Mutating a nanobody against a phage gp6-like head-tail connector protein

The target was the phage gp6-like head-tail connector protein from Eubacterium: MNIESKDVVKRLETLGYTLNDIDNGLLKLVINGVEQYIKNFCYIFDIPTELYFVAVDMAAGTLLRTKSSVGENVCDNIDFESDEIKSISEGDVSVTYNSDSSSSATAKYNALLDKLCNRDNELIAFRKLRW

The starting nanobody, numbered sequentially like the target, was: QVQLQESGGGLVQAGGSLRLSCAASGSIDSFQFVGWYRQAPGKQRELLASIFDKPKPDYADSVKDRFTISRDNAKNTVYLQINSLKPEDTAVYYCNSYGWISVPTIEVYWGQGTQVTVSS

Predicted structure:
Amino acid sequence: MNIESKDVVKRLETLGYTLNDIDNGLLKLVINGVEQYIKNFCYIFDIPTELYFVAVDMAAGTLLRTKSSVGENVCDNIDFESDEIKSISEGDVSVTYNSDSSSSATAKYNALLDKLCNRDNELIAFRKLRW
Amino acid sequence: QVQLQESGGGLVQAGGSLRLSCAASGSIDSFQFVGWYRQAPGKQRELLASIFDKPKPDYADSVKDRFTISRDNAKNTVYLQINSLKPEDTAVYYCNSYGWISVPTIEVYWGQGTQVTVSS
Repeated sequence: MNIESKDVVKRLETLGYTLNDIDNGLLKLVINGVEQYIKNFCYIFDIPTELYFVAVDMAAGTLLRTKSSVGENVCDNIDFESDEIKSISEGDVSVTYNSDSSSSATAKYNALLDKLCNRDNELIAFRKLRW
Repeated sequence: QVQLQESGGGLVQAGGSLRLSCAASGSIDSFQFVGWYRQAPGKQRELLASIFDKPKPDYADSVKDRFTISRDNAKNTVYLQINSLKPEDTAVYYCNSYGWISVPTIEVYWGQGTQVTVSS
């Protein structure tokens, strides 16, 4: 199984982020890296169907983190009130003591990235012994 | 380790052209993905053009008819031809390359930048 670019694009759109055509190359790089990470972590040649949407989430999160690291203000484009982001955020207790709403949005964004990218606990069940 | 060095910037009159160069130290294969960005004072860094392993480059809509990215793997160099320059193109121009990712992180290598100034 391979991660389809269309599914990563759709996942980003549900989070409120519209991927520009200029980033198609970056998207392919991210997908290839996530696929290779999962294959290496699990000692497998093909990604199981059960991990497909985990892999899509990892690709979406990695792309967003990369866009932020190159200076794009990704956080402003994310709809933190969407049902998709509320669903992700409610599985993790996040408390801010500051009244600065900019700082709160950054904290929510970092929590989103963590939830999308840090999936090793889900990958462990699919590890295999390799030759 | 990848090191990037931009050159070719300068002062040019509106309507003019420049050819920016991004030379990389390292193996010829270090150019998996190369992007050209610019940053004007007080603005966010903006991706202009990119080229990945396969030959079709991608461009921002704002520059797609005026800018051309190309690569010379033998020289380990990527070029940005910037034509029909306008005063609003005034910025520091950066190249970058993306390295191997370690989930959740892609390594990003930046050059020091080259100033382009377009006078009216």

All structures and outcomes described here were predicted by computer, and none was measured in an experiment.

1. The thing to know about Pro104 to Tyr was that it weakened the predicted interaction with the target. This CDR3 proline had rested against the target's Arg65 and Cys117, whereas the mutant could not be placed with confidence. Proline is compact and restrains the backbone, so a large aromatic residue may have crowded the site or loosened the loop.

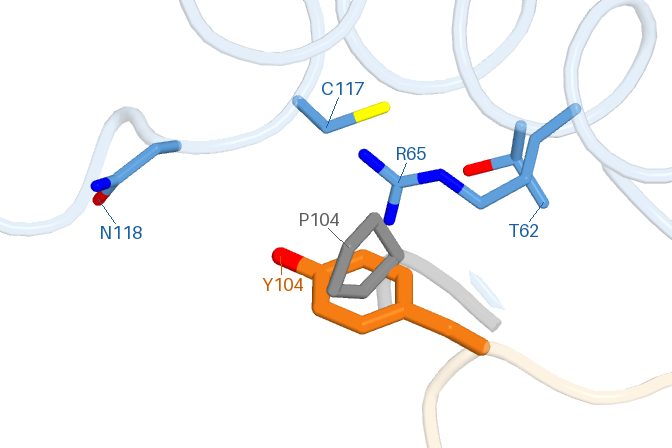
Pro104 to Tyr near the target's Thr62, Arg65 and Cys117, with the old side chain in gray, the new one in orange and target residues in blue. Dashes in these pictures mark polar contacts in a single prediction; the text goes by what most predictions agree on, which may be fewer bonds.

2. The Ile106 to Lys mutant was expected to bind less avidly than the best design so far, still the starting nanobody. Ile106, in CDR3, had packed against the target's Thr62 and Thr66, and with lysine there was no reliable binding pose. Burying a charge is costly, which probably made lysine a poor fit for this uncharged patch.

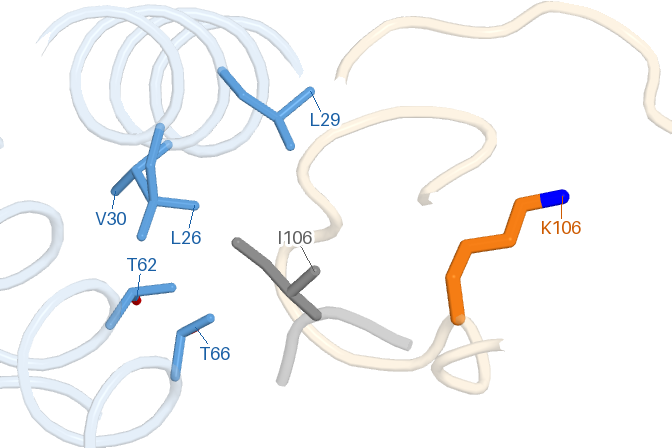
Ile106 to Lys, overlaid on the earlier design's pose, near the target's Leu29, Thr62 and Thr66.

3. Three changes were made to CDR3: Pro104 to Ser, Thr105 to Ser and Val108 to Ile. The predicted outcome for binding was a decline. The original residues had respectively met the target's Arg65 and Cys117, grazed its Arg65 and leaned on its Val70. The mutant's placement was uncertain. Two serines could have made the loop floppier, but no one mutation could be blamed.

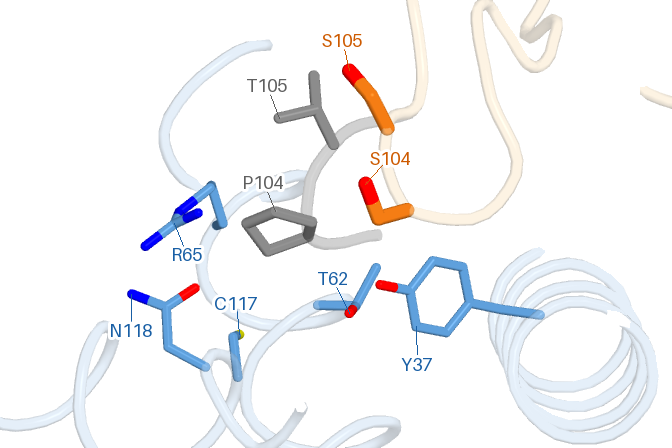
Pro104 to Ser and Thr105 to Ser, overlaid on the earlier design's pose, near the target's Thr62, Arg65 and Cys117.

4. Our model estimated that Asp58 to Val greatly boosted binding. In CDR2, the aspartate had lain against the target's Ile22, and valine reached both Ile22 and Asp21. Elsewhere, the binder's Trp100 gained contact with the target's Val34, and its Val103 with the target's Cys117. Valine plausibly offered the isoleucine a hydrophobic partner while removing a negative charge near an acidic residue. This mutant became the best design so far.

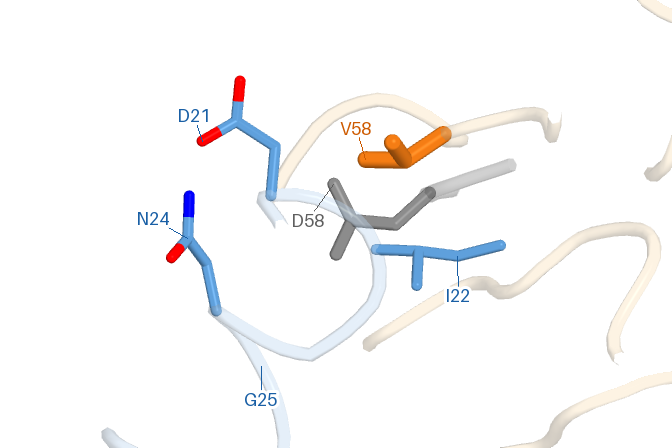
Asp58 to Val beside the target's Asp21 and Ile22.

5. Taken together, Ser50 to Arg, Tyr59 to Arg and Val108 to Ile greatly weakened the predicted interaction. Ser50, in CDR2, had hydrogen-bonded to the backbone of the target's Ile22, neighboring Tyr59 had only brushed that residue, and Val108 had contacted the target's Val70. No dependable pose emerged for the mutant. A long arginine may not have fitted where a small serine approached the target's backbone, although the other mutations could also have contributed.

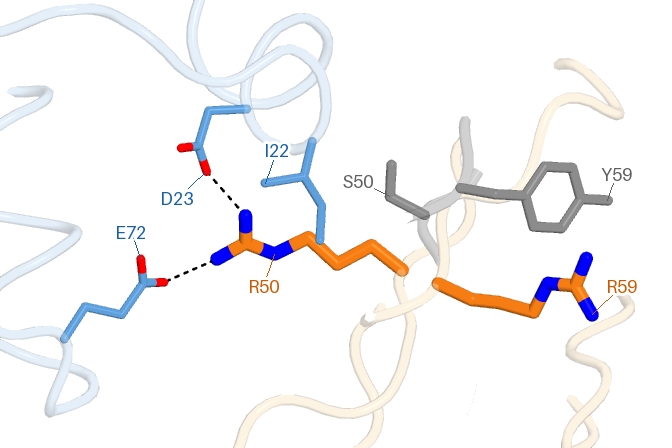
Ser50 to Arg and Tyr59 to Arg near the target's Ile22, Asp23 and Glu72.

6. The mutant carrying Phe52 to Trp, Asn96 to Ile and Thr105 to Glu was expected to bind less avidly than the best design so far. In CDR2, Trp52 lay on the target's Gly25 as phenylalanine had. In CDR3, Ile96 lost a faint contact with the target's Val70, and Glu105 merely grazed its Arg65 despite their opposite charges.

Other contacts shifted. The binder's Phe33 and Tyr98 let go of the target's Leu26 and Val70, respectively, and its Trp100 moved from the target's Val34 to Leu29. The binder's Tyr37 picked up the target's Val70, and the Pro104 backbone hydrogen-bonded to the target's Thr62. With both gains and losses, the contacts gave no clear explanation.

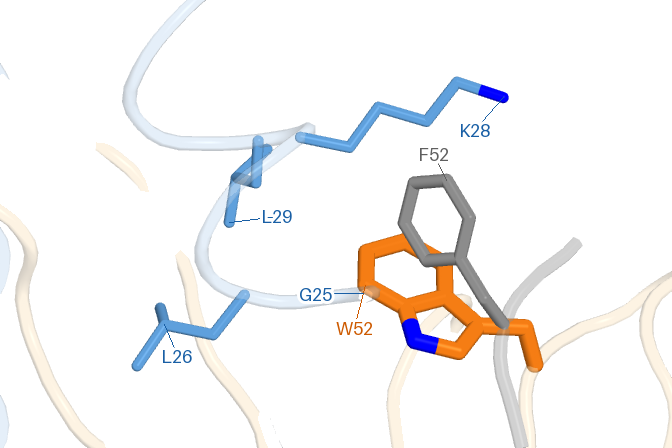
Phe52 to Trp near the target's Gly25, Leu26, Lys28 and Leu29.

7. One change was made to the binder: Ile106 to Leu. The predicted outcome was an improvement in binding. Leucine kept the contact with the target's Thr66 and exchanged Thr62 for Leu29. The binder's Phe52 gained the target's Lys28 and Leu29, while its Trp100 traded the target's Val34 for Val30, and its Val103 lost the target's Met58 and Cys117. Leucine is as hydrophobic as isoleucine but branches farther from the backbone, so shape probably made the difference. Leu106 was carried forward.

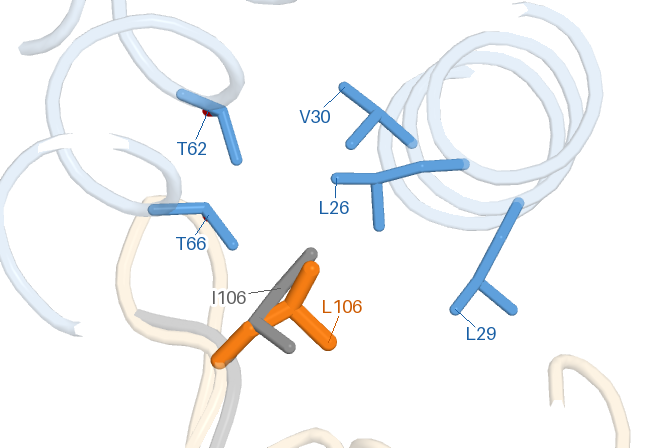
Ile106 to Leu among the target's Leu29, Val30, Thr62 and Thr66.

8. Our model estimated that Phe52 to Tyr, Pro55 to Val and Pro104 to Leu together left binding about the same. Tyr52 kept the target's Lys28 and Leu29, added Gly25 and hydrogen-bonded to Asn32. Val55, in CDR2, reached the target's Lys28, where proline had made no steady contact. Leu104 exchanged proline's packing on the target's Thr62, Arg65 and Cys117 for Val34, Tyr37 and Met58, plus a backbone hydrogen bond to Arg65. The binder's Tyr98 gained the target's Leu29, but its Val103 lost the target's Val34. Gains and costs may have cancelled, and the mutant was not kept.

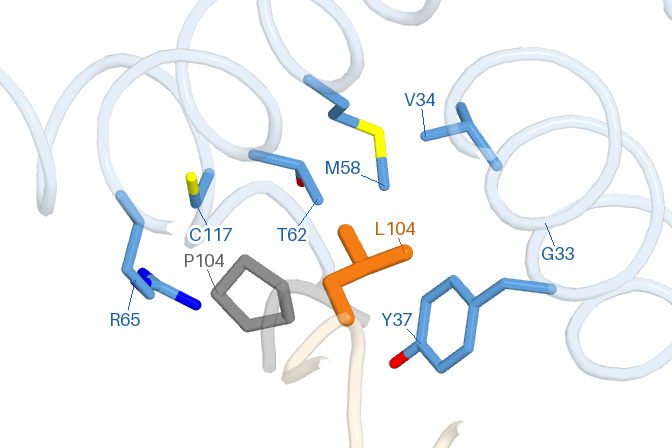
Pro104 to Leu near the target's Val34, Tyr37, Met58 and Arg65.

9. The thing to know about combining Gln32 to Leu, Pro104 to Leu and Thr105 to Asp was that it greatly weakened the predicted interaction. Position 32, in CDR1, lost its light touch on the target's Leu29, and position 105 lost its own on the target's Arg65. Leu104 made the same contacts as in the previous mutant, and the binder's Val103 again lost the target's Val34. Aspartate thus formed no salt bridge with the nearby arginine, but these modest contact changes did not explain so large a drop.

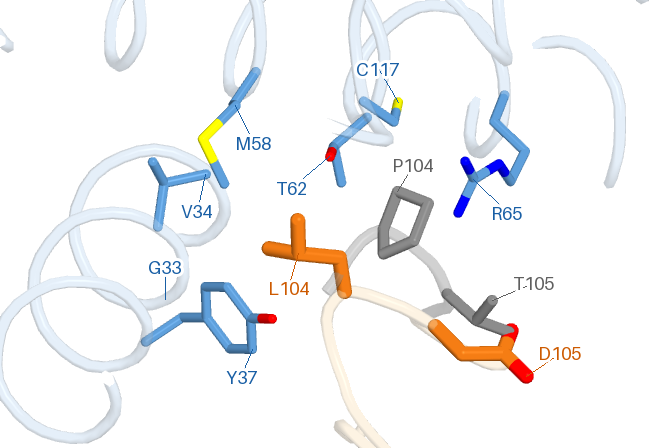
Pro104 to Leu and Thr105 to Asp near the target's Val34, Tyr37, Met58 and Arg65.

10. The mutant with Val34 to Ile, Phe52 to Tyr and Lys54 to Asp was expected to bind more avidly than the best design so far. Tyr52 again added the target's Gly25 to its contacts with Lys28 and Leu29 and hydrogen-bonded to Asn32, while the binder's Tyr98 gained the target's Leu29. Neither position 34 in CDR1 nor position 54 in CDR2 made steady contact before or after. The tyrosine hydroxyl may have helped, as may the charge reversal near the target's Lys28, but their effects were not separated. All three mutations were kept.

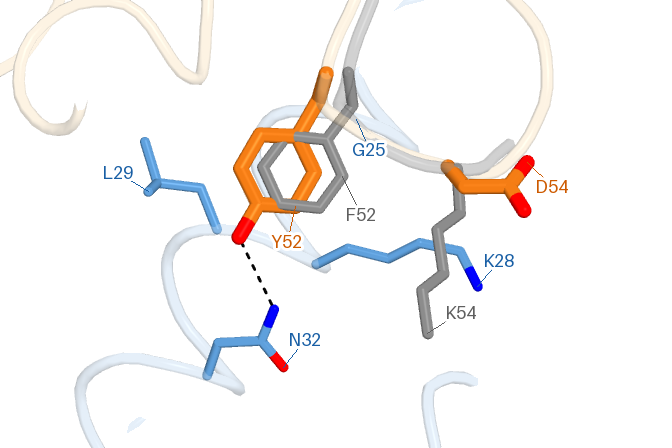
Phe52 to Tyr and Lys54 to Asp near the target's Gly25, Lys28, Leu29 and Asn32.

11. The binder received three changes: Phe33 to Trp, Tyr98 to Glu and Leu106 to Pro. The predicted outcome for binding was a steep decline. Phe33, in CDR1, had covered the target's Gly25, Leu26 and Leu29. Tyr98, in CDR3, had spanned the target's Leu26, Leu29, Thr66 and Val70, and Leu106 had shared Leu29 and Thr66. The mutant had no trustworthy pose. Adding bulk, a charge and a backbone constraint all at once probably disrupted this largely hydrophobic cluster.

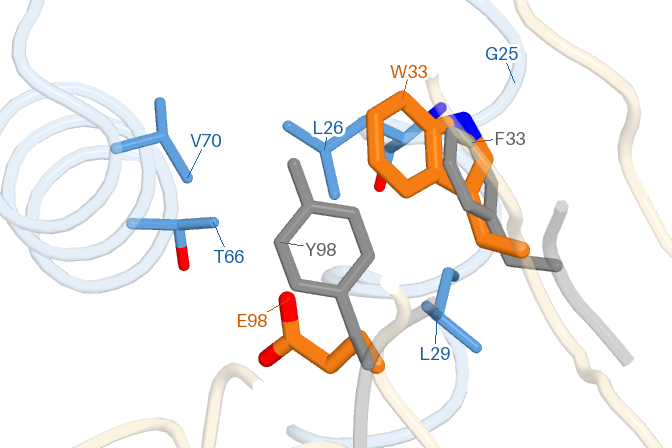
Tyr98 to Glu and Phe33 to Trp near the target's Leu26, Leu29, Thr66 and Val70.

12. Our model estimated that Thr105 to Arg made little difference to binding. Threonine had only skimmed the target's Arg65. Arginine packed against it but brought two positive charges close together, and the binder's Pro104 lost its contact with that residue. The extra packing may have offset these costs. Thr105 stayed.

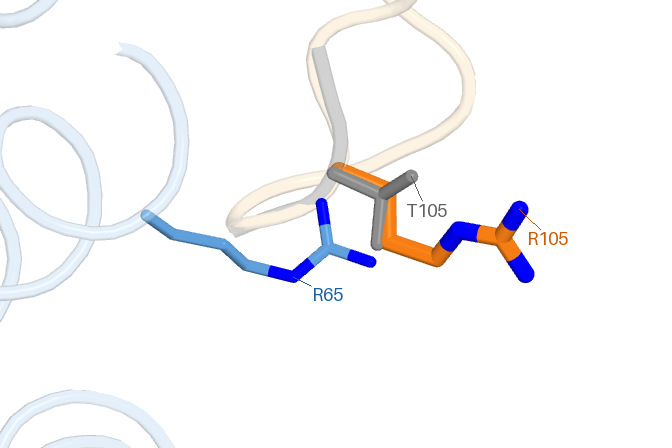
Thr105 to Arg beside the target's Arg65.

13. Applied together, Pro55 to Gly, Val58 to Phe and Asn96 to Gln strengthened the predicted interaction. Phe58 kept valine's contact with the target's Ile22 and extended over Asn24 and Gly25. Gly55 gave up the contact that proline had by then made with the target's Lys28, and position 96 had no steady contact either way. The binder's Gln32 gained the target's Leu29 and its Val103 gained the target's Gly33, while its Tyr52 lost the hydrogen bond to the target's Asn32. The broad aromatic ring was a plausible contributor, though it was not tested alone. All three mutations were carried forward.

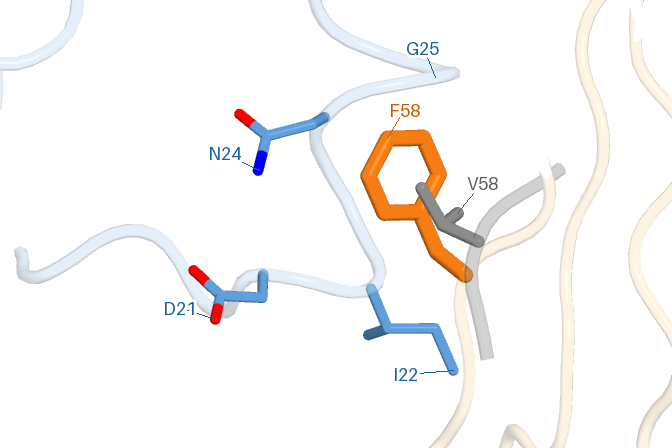
Val58 to Phe beside the target's Ile22, Asn24 and Gly25.

14. The mutant combining Pro104 to Leu, Thr105 to Arg and Val108 to Pro was expected to bind less avidly than the best design so far. Leu104 left proline's site for the target's Val34 and Met58, with a backbone hydrogen bond to Arg65. Thr105 had by now hydrogen-bonded to the target's Arg65, and arginine replaced that bond with packing between like charges. Pro108 kept the target's Val70 and added Ser69. The binder's Val103 lost the target's Gly33 and Val34, suggesting that leucine was competing with its neighbor for the same surface.

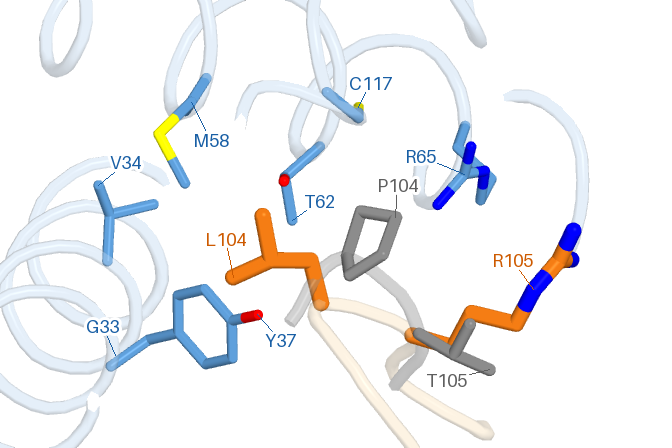
Pro104 to Leu and Thr105 to Arg near the target's Gly33, Val34, Met58 and Arg65.

15. A single change was made to the binder: Thr105 to Arg. The predicted outcome for binding was essentially no change. The hydrogen bond to the target's Arg65 gave way to a close approach of like charges, apparently at little net cost. The previous mutant's decline therefore probably involved Leu104, Pro108 or the combination of mutations. Thr105 was retained.

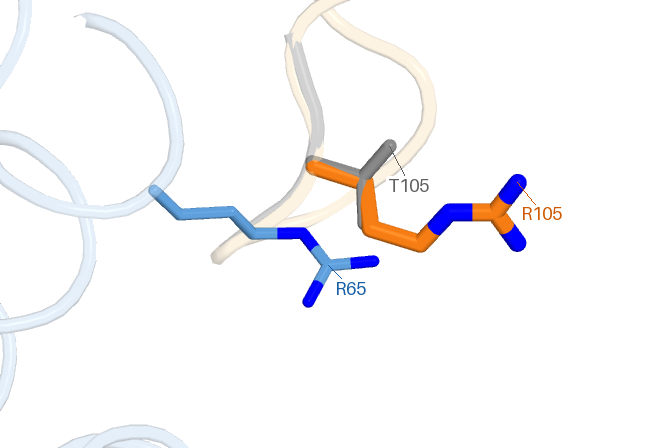
Thr105 to Arg next to the target's Arg65.

The best design overall was mutant 13, which had a confidently modelled interface and was predicted to bind far better than the starting nanobody. It carried Val34 to Ile, Phe52 to Tyr, Lys54 to Asp, Pro55 to Gly, Asp58 to Phe, Asn96 to Gln and Ile106 to Leu.

Its sequence was: QVQLQESGGGLVQAGGSLRLSCAASGSIDSFQFIGWYRQAPGKQRELLASIYDDGKPFYADSVKDRFTISRDNAKNTVYLQINSLKPEDTAVYYCQSYGWISVPTLEVYWGQGTQVTVSS

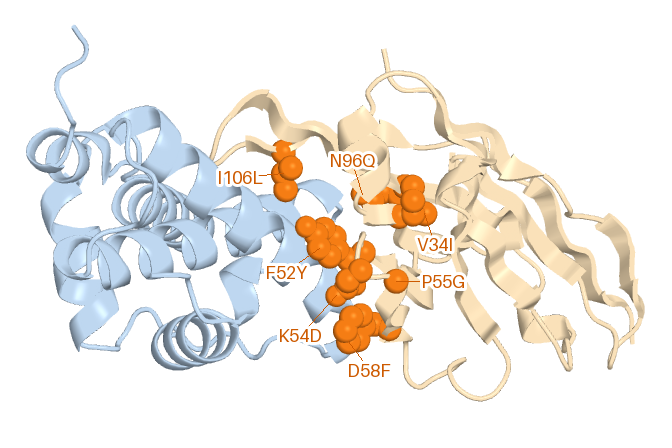
The final complex, with the target in pale blue, the binder in pale orange and side chains that differ from the start as orange spheres.

Against this helical surface, the predictions favored hydrophobic side chains of the right shape. The clearest single gains came from binder position 58, where valine beat aspartate beside the target's Ile22, and position 106, where leucine beat isoleucine and reached the target's Leu29. Phenylalanine at 58 also did well as part of a combination. The binder's aromatic Phe33, Tyr52 and Tyr98 covered the target's Gly25, Leu26 and Leu29 between them. Its Trp100, Val103 and compact Pro104 covered the patch around the target's Val30, Val34 and Thr62, while its Val108 and Trp110 met the target's Val70. Among polar contacts, the small Ser50 bonded to the backbone of the target's Ile22, and in the final model Asp54 formed a salt bridge with the target's Lys28. Position 105 accepted either threonine or arginine.

The predictions argued against lysine at binder position 106, aspartate at 58 and tyrosine at 104, and no mutant that replaced Pro104 came out ahead. Arginine at 50, glutamate at 98 and acidic residues at 105 also appeared only in poorer mutants, although always alongside other mutations.